# A nanobody against an Arcobacter NlpC/P60 family protein

Target, an NlpC/P60 family protein from Arcobacter sp. FWKO B: MLLQKRFYLVKRVISACLLFLTTTLISDPLNSAEPSVFTETHDTKQAPLEVKNNQNFVEDVKTFLDTEYKKLQDKILEFAFSFLGQGYKFGASAKSAKTDCSLYTKNVFAKLGIDLPRTSFEQSNLGKLVSKDELQVGDLLFFRTYKRTPSHVGIYIGDNQMIHASFNSNEVKIDSLDKKYYKDRFLFAKRVI

Starting nanobody (VHH): QVQLVESGGGLVQAGGSLRLSCAASGSVSNIKLMGWYRQAPGKQREVVATSSSRGITNYADSVKGRFTISRDNDKNTVDLQMNNLKPEDTADYYCRALQLGPSYKVYDYWGQGTQVTVSS

Backbone model:
Amino acid sequence: MLLQKRFYLVKRVISACLLFLTTTLISDPLNSAEPSVFTETHDTKQAPLEVKNNQNFVEDVKTFLDTEYKKLQDKILEFAFSFLGQGYKFGASAKSAKTDCSLYTKNVFAKLGIDLPRTSFEQSNLGKLVSKDELQVGDLLFFRTYKRTPSHVGIYIGDNQMIHASFNSNEVKIDSLDKKYYKDRFLFAKRVI
Amino acid sequence: QVQLVESGGGLVQAGGSLRLSCAASGSVSNIKLMGWYRQAPGKQREVVATSSSRGITNYADSVKGRFTISRDNDKNTVDLQMNNLKPEDTADYYCRALQLGPSYKVYDYWGQGTQVTVSS
Repeated sequence: MLLQKRFYLVKRVISACLLFLTTTLISDPLNSAEPSVFTETHDTKQAPLEVKNNQNFVEDVKTFLDTEYKKLQDKILEFAFSFLGQGYKFGASAKSAKTDCSLYTKNVFAKLGIDLPRTSFEQSNLGKLVSKDELQVGDLLFFRTYKRTPSHVGIYIGDNQMIHASFNSNEVKIDSLDKKYYKDRFLFAKRVI
Repeated sequence: QVQLVESGGGLVQAGGSLRLSCAASGSVSNIKLMGWYRQAPGKQREVVATSSSRGITNYADSVKGRFTISRDNDKNTVDLQMNNLKPEDTADYYCRALQLGPSYKVYDYWGQGTQVTVSS
């Protein structure tokens, strides 16, 4: 999964950089022991400057990661929306003109380079569990429909809404999670990005 | 708050071409998707082609290689070039736009439609 691996790799590189900078600050007693201490009338400018520089770097890294994650979420939305109105067929094949719930999610995430398994049950075993009040765009939503186990999947698109291949509507569509049918059948959410 | 106006429908012989155009007006910021859908008599409405604001396109298999969607984000228009038309392409053609508002609220707009009739 290329995009997921890139995002994971970026996180590790940045974490290593943060550790290097904190080590540098800890080993900086030579710089702070002599001139900073004795020139105390403006020490706050030097000491706040050192702390401010580290805080600015940490905030810049957080802003960069947040920006990259939002770009990924926006790509998911655009790929997901591009399939709106595609016809539904239960158990559809990858070569079919039609889709089903888990083939739809697989096709959307494939455009991101993320290879999801074919069935909703298998997809439900991936990623990190997400509570309903922490949902973010791109989270996979799992429901029990024709089975007691995860048998339906959709993509969270914000505003308590999902996009999914709907058996009931025979197409890819947007539905509210406030609808009784989905509220009663919701199991859990998973974050795979 | 968005109005969609279609044009370019009509009667055409099989093998011929038509170009449909759709213009969005009103509060047109942040339209994430524009597309063409069709409904033949007695059938469900189906997707023909879609174009995202980033140029991601999708086509129904029945129209791939014959139809081309193009979108102008500056003019907020989406066009459908329909070539090598077949009688089974006869339908009402509808423009659709999805607009993303604050907090990811989705607004879904439809045009009134334009009729395409392909005679054999």

Numbering is sequential along each chain, with no antibody scheme. All structures and binding effects are computed, not measured.

The target site includes a helix bearing acidic Asp74 and Glu78 alongside Leu77, Phe79, Phe81 and Ser82, followed by Phe83 and Leu84. Val137, Gly158 and Asp159 form a neighbouring patch. Each step makes substitutions in the template, the best nanobody so far.

## CDR1 and CDR2 along the helix

Step 1 combines p.Lys32Arg, p.Arg54Gly and p.Ile56Val. Lys32 pairs with target Asp74 and rests on Phe81, Arg54 forms salt bridges with Asp74 and Glu78, and Ile56 lies against Phe79. The variant is predicted to bind about as strongly as the template, which stays. Arg32 and Val56 keep their predecessors' contacts, while Gly54 retains only a backbone hydrogen bond to Glu78, suggesting that the salt bridges from position 54 are dispensable.

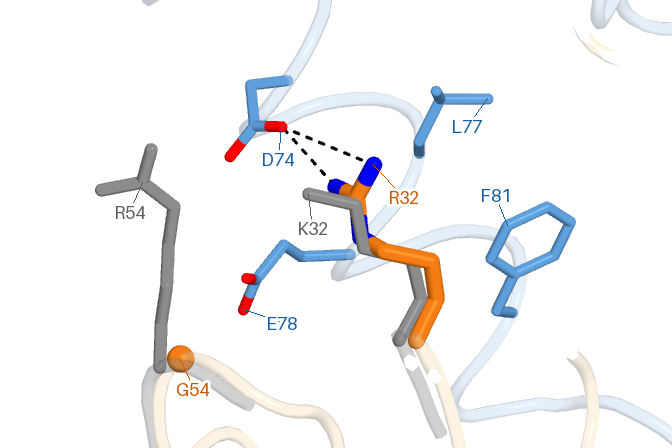
Substitutions p.Lys32Arg and p.Arg54Gly near Asp74, Glu78 and Phe81, with old side chains gray, new ones orange and target residues blue. The close-ups each come from a single predicted structure, whose polar contacts are dashed; the text follows the consensus of the predictions, so the two can differ.

Step 2 is p.Ser52Thr, at a serine that hydrogen-bonds to and packs against target Glu78. Relative to the template, predicted binding improves, and Thr52 is carried forward. It keeps both contacts and also reaches Ser82, while binder Lys32 gains a salt bridge to Glu78. The added methyl group plausibly fills a small gap without sacrificing the hydroxyl.

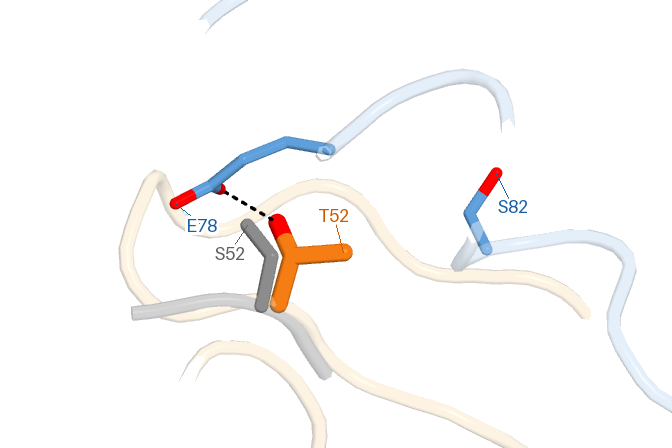
Substitution p.Ser52Thr beside target Glu78 and Ser82.

## CDR2 and the other loops

Step 3 introduces p.Thr50Asp, p.Arg54Phe and p.Lys105Arg. Thr50 hydrogen-bonds to the target's Ser82 backbone, Arg54 contacts Asp74, Lys75 and Glu78, and Lys105 grazes Asp159. Set against the template, the variant's computed binding is far inferior. No reliable binding arrangement emerges. A carboxylate at position 50 may suit the backbone partner poorly, but the three effects cannot be separated.

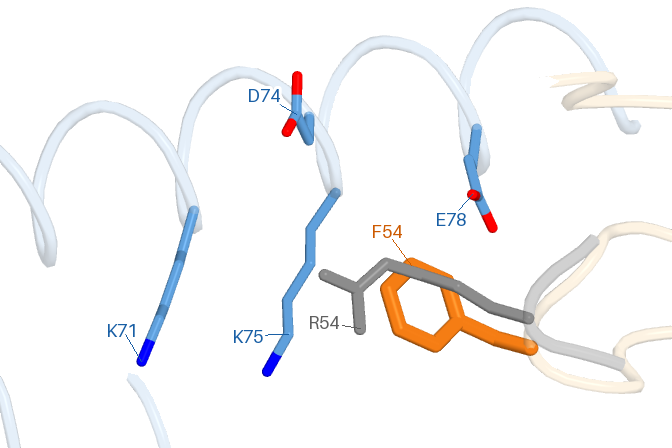
Substitution p.Arg54Phe near target Asp74, Lys75 and Glu78.

Step 4 makes p.Thr52Tyr, p.Ser53Arg and p.Tyr104Phe. Thr52 and Ser53 both hydrogen-bond to target Glu78. Tyr104, in CDR3, covers Leu77, Val137 and Gly158, and its backbone bonds to Gln161. The change seems to hurt predicted binding badly, leaving the nanobody's placement uncertain. Crowding by a ring at position 52 is one possible cause, and the effect of removing the Tyr104 hydroxyl remains unknown.

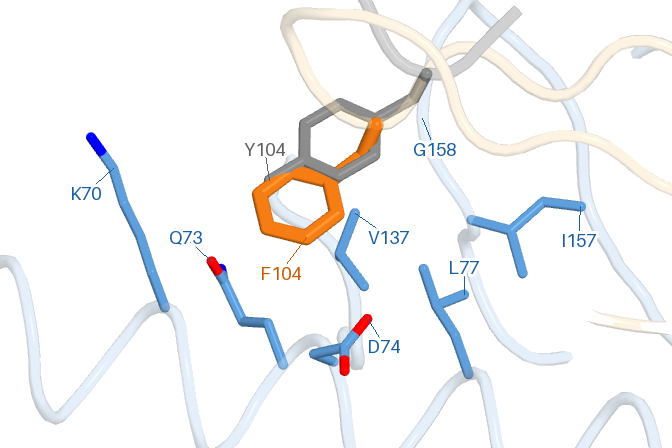
Substitution p.Tyr104Phe near target Leu77, Val137 and Gly158.

Step 5 is p.Asn58Leu. Asn58 hydrogen-bonds to both the backbone and side chain of target Ser82 and touches Phe83. The variant is expected to bind much less strongly, and no dependable complex is modelled. Leucine is similar in size but cannot make the amide's hydrogen bonds, which likely help anchor CDR2.

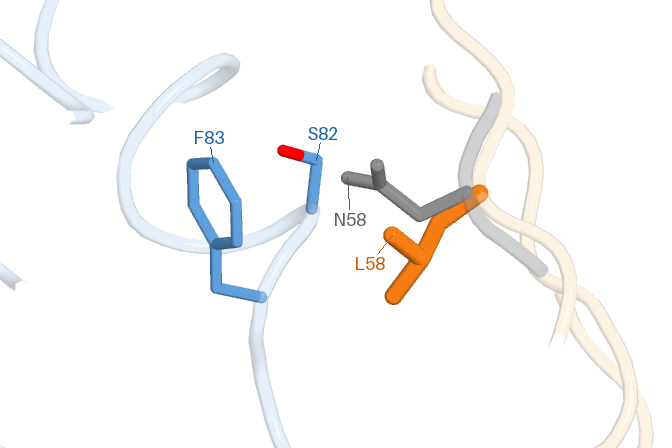
Substitution p.Asn58Leu beside target Ser82 and Phe83.

Step 6 joins p.Lys32Ala, p.Ser53Arg and p.Asn58Ser. Lys32 engages target Asp74, Glu78 and Phe81, Ser53 bonds to Glu78, and Asn58 holds Ser82. Predicted binding deteriorates sharply, again without a settled orientation. Alanine cannot form salt bridges and serine has less reach than asparagine, though no one substitution can be blamed.

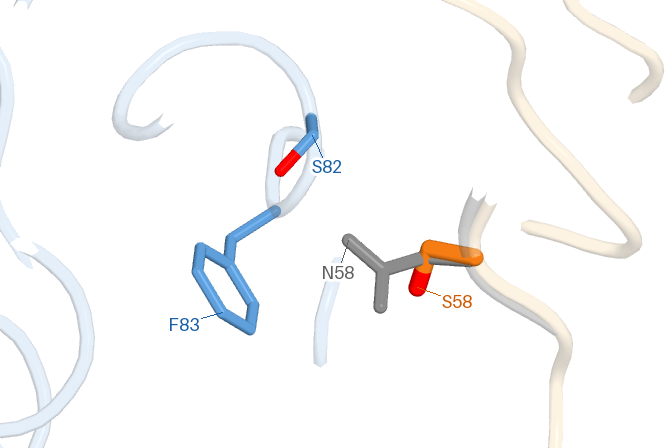
Substitution p.Asn58Ser near target Ser82 and Phe83, with the variant overlaid on the template's pose.

## Nonpolar contacts around Leu77 and Phe81

Step 7, p.Tyr104Val, replaces the ring lying over target Leu77, Val137 and Gly158. Computed binding is far inferior to the template's. Val104 reaches only Gly158, the backbone bond to Gln161 disappears, and framework Asp61 loses touch with target Ala97. Valine is apparently too short to span this patch, so being hydrophobic is not enough.

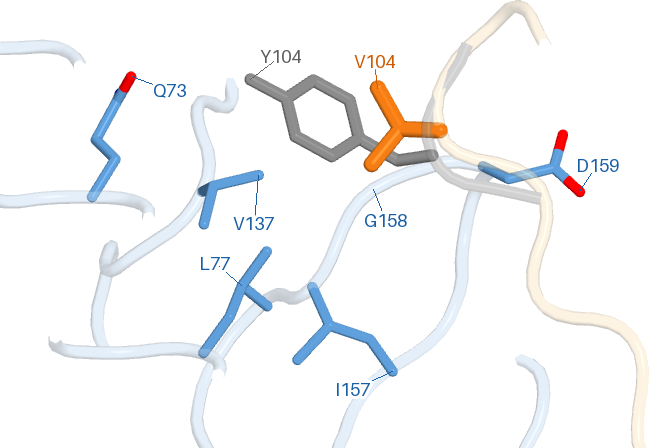
Substitution p.Tyr104Val near target Leu77, Val137 and Gly158.

Step 8 is p.Leu33Ile, at a CDR1 leucine nestled against target Phe81 and Leu84. In the model, the change seems to hurt considerably. Ile33 keeps only Phe81. Binder Lys32 also loses Glu78 and Phe81, and Thr52 loses Ser82. Moving the branch point next to the backbone may disturb the seating of both loops.

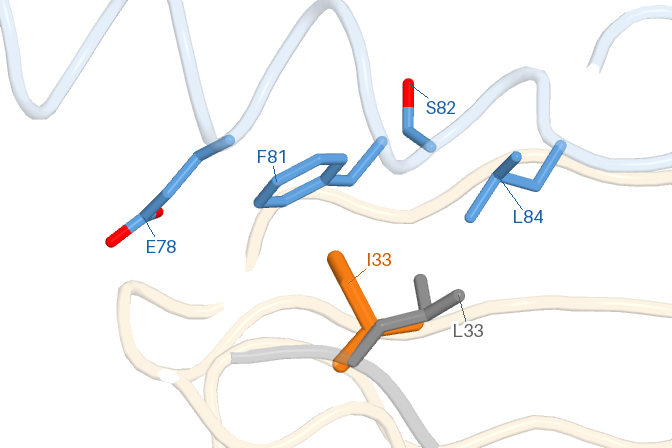
Substitution p.Leu33Ile near target Phe81 and Leu84.

## The helix face and its CDR3 flank

Step 9 applies p.Lys32Arg, p.Arg54Gly and p.Ile56Val again, now with Thr52 present. Lys32 pairs with target Asp74 and Glu78, Arg54 contacts Asp74, Lys75 and Glu78, and Ile56 touches Glu78 and Phe79. This variant is predicted to bind more strongly, and it becomes the template.

Arg32 keeps both salt bridges and its Phe81 contact, and adds a hydrogen bond to the Asp74 backbone. Gly54 holds Glu78 through its own backbone, Val56 additionally touches Ser82, and binder Arg96 meets Leu84. The set may seat the loops more closely, with no single member isolated. Since it was neutral in step 1, its value appears to depend on Thr52.

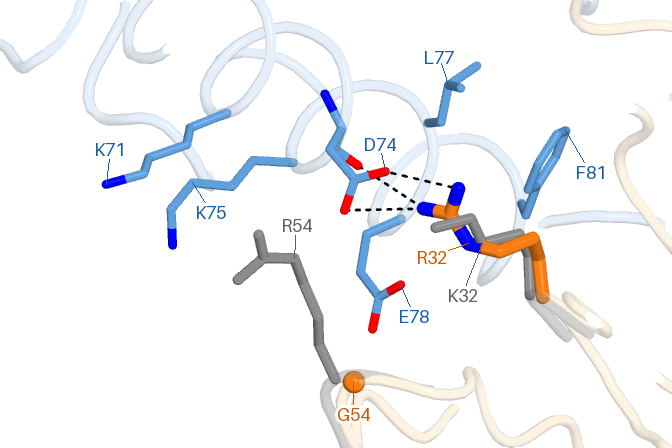
Substitutions p.Lys32Arg and p.Arg54Gly near target Asp74, Lys75, Glu78 and Phe81.

Step 10 comprises p.Arg32His, p.Ser103Ala and p.Tyr104Ile. Arg32 bridges target Asp74 and Glu78, Ser103 just brushes Asp159, and Tyr104 spans Leu77, Val137 and Gly158. Predicted binding deteriorates steeply, and the model finds no convincing fit. Histidine is short and mostly uncharged, and isoleucine may share valine's limited coverage, so either could contribute.

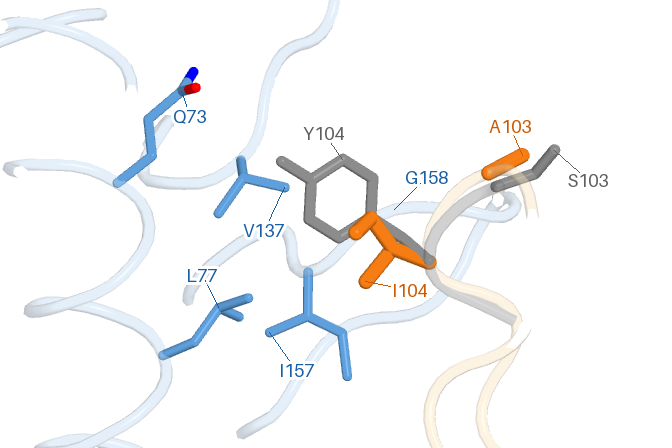
Substitutions p.Tyr104Ile and p.Ser103Ala, with target Leu77, Val137 and Gly158.

Step 11 tests p.Thr52Ser, p.Val56Ile and p.Lys105Arg. Thr52 contacts target Glu78 and Ser82, Val56 touches these and Phe79, and Lys105 rests on Asp159. Against the template, computed binding is far inferior. Ser52 loses Ser82, Ile56 keeps the same partners, and Arg105 adds a salt bridge to Asp159. The missing methyl fits the lesson of step 2, but these modest contact changes do not explain so large a drop.

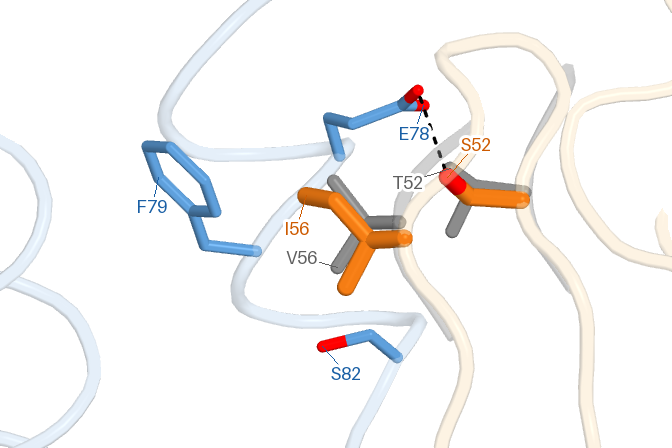
Substitutions p.Val56Ile and p.Thr52Ser beside target Glu78, Phe79 and Ser82.

Step 12 brings together p.Leu33Gln, p.Thr52Arg and p.Ser103His. Leu33 sits on target Phe81 and Leu84, Thr52 on Glu78 and Ser82, and Ser103 at the edge of Asp159. The change seems to hurt predicted binding greatly, and no trustworthy pose results. A polar amide on the nonpolar patch, or a long arginine in threonine's small space, could be responsible.

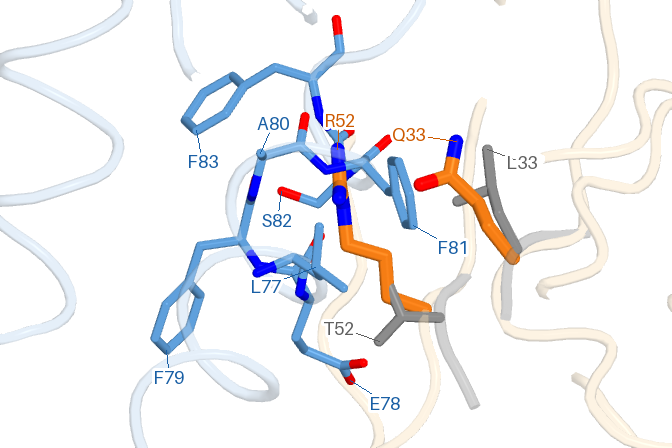
Substitutions p.Thr52Arg and p.Leu33Gln near target Glu78, Phe81 and Ser82, overlaid on the template's pose.

## CDR3 and the strands

Step 13 makes p.Leu98Phe, p.Ser103Leu and p.Tyr104Ser. Leu98 packs against target Phe81, Leu84 and Ile174, Ser103 skims Asp159, and Tyr104 covers Leu77, Val137 and Gly158. The variant is expected to bind far less strongly, with its placement unresolved. Loss of the ring at position 104 would agree with step 7, although the larger residues at 98 and 103 may also matter.

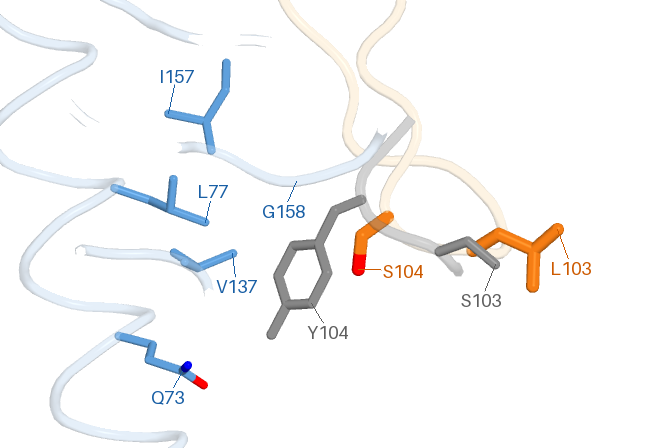
Substitutions p.Tyr104Ser and p.Ser103Leu, with target Leu77, Val137 and Gly158, overlaid on the template's pose.

Step 14 takes p.Lys105Arg alone, at the lysine resting on target Asp159. Predicted binding persists essentially unchanged, and the template keeps Lys105. Arg105 forms a salt bridge with Asp159, perhaps too exposed to water to add much. This points to positions 52 and 56 as the likelier source of the loss in step 11.

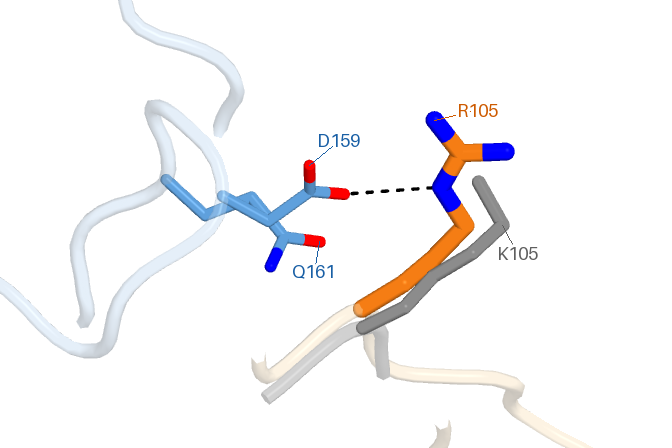
Substitution p.Lys105Arg near target Asp159 and Gln161.

Step 15 combines p.Ser53Lys, p.Gly101Ser and p.Val106Thr. Ser53 now makes only marginal contact with target Glu78, Gly101 has no consistent partner, and Val106 leans on Gln161. Computed binding is superior to the template's, and all three are kept.

Thr106 hydrogen-bonds to Gln161 and also packs against Ile174, while the binder's Tyr104 backbone regains its bond to Gln161. Lys53 and Ser101 remain peripheral, Val56 loses Ser82, and Lys105 leaves Asp159. Threonine offers an amide partner a hydroxyl within a valine-like shape, a plausible reason for the gain, though it is not tested alone.

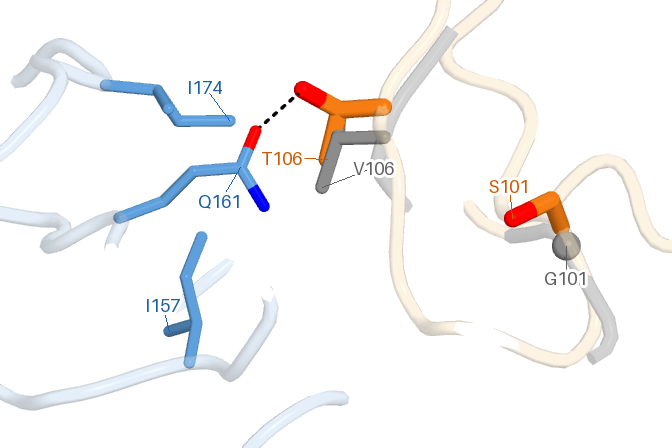
Substitutions p.Val106Thr and p.Gly101Ser, with target Ile157, Gln161 and Ile174.

## The interface as a whole

The best design is the step 15 variant, carrying p.Lys32Arg, p.Ser52Thr, p.Ser53Lys, p.Arg54Gly, p.Ile56Val, p.Gly101Ser and p.Val106Thr. It is predicted to bind far better than the starting nanobody, with a confidently modelled interface.

Final nanobody: QVQLVESGGGLVQAGGSLRLSCAASGSVSNIRLMGWYRQAPGKQREVVATSTKGGVTNYADSVKGRFTISRDNDKNTVDLQMNNLKPEDTADYYCRALQLSPSYKTYDYWGQGTQVTVSS

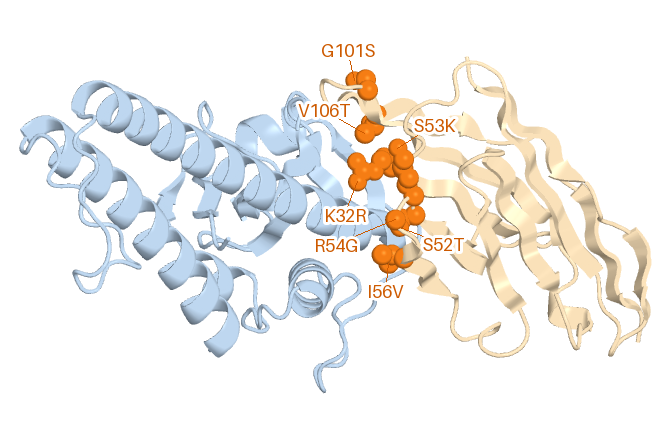
The final complex, with the target pale blue, the nanobody pale orange and side chains that differ from the start as orange spheres.

Along the target helix, the predictions favor a long cation at binder position 32 for Asp74 and Glu78, threonine at 52 between Glu78 and Ser82, and asparagine at 58 to hydrogen-bond with Ser82. Compact Gly54 and Val56 suit this arrangement when accompanied by Arg32 and Thr52. Tyr37 and Thr50 bond to the target backbone at Leu84 and Ser82.

On the nonpolar surfaces, the predictions favor leucine at 33 against target Phe81 and Leu84, with Leu98 alongside, and tyrosine's broad ring at 104 over Leu77, Val137 and Gly158. A small hydroxyl-bearing residue at 106 appears to suit Gln161, whereas a salt bridge to Asp159 brings no evident gain. The clearest things to avoid are isoleucine at 33, a nonpolar replacement at 58 and a small side chain at 104. Bulky residues at 52 are also suspect, though they are tested only in combination.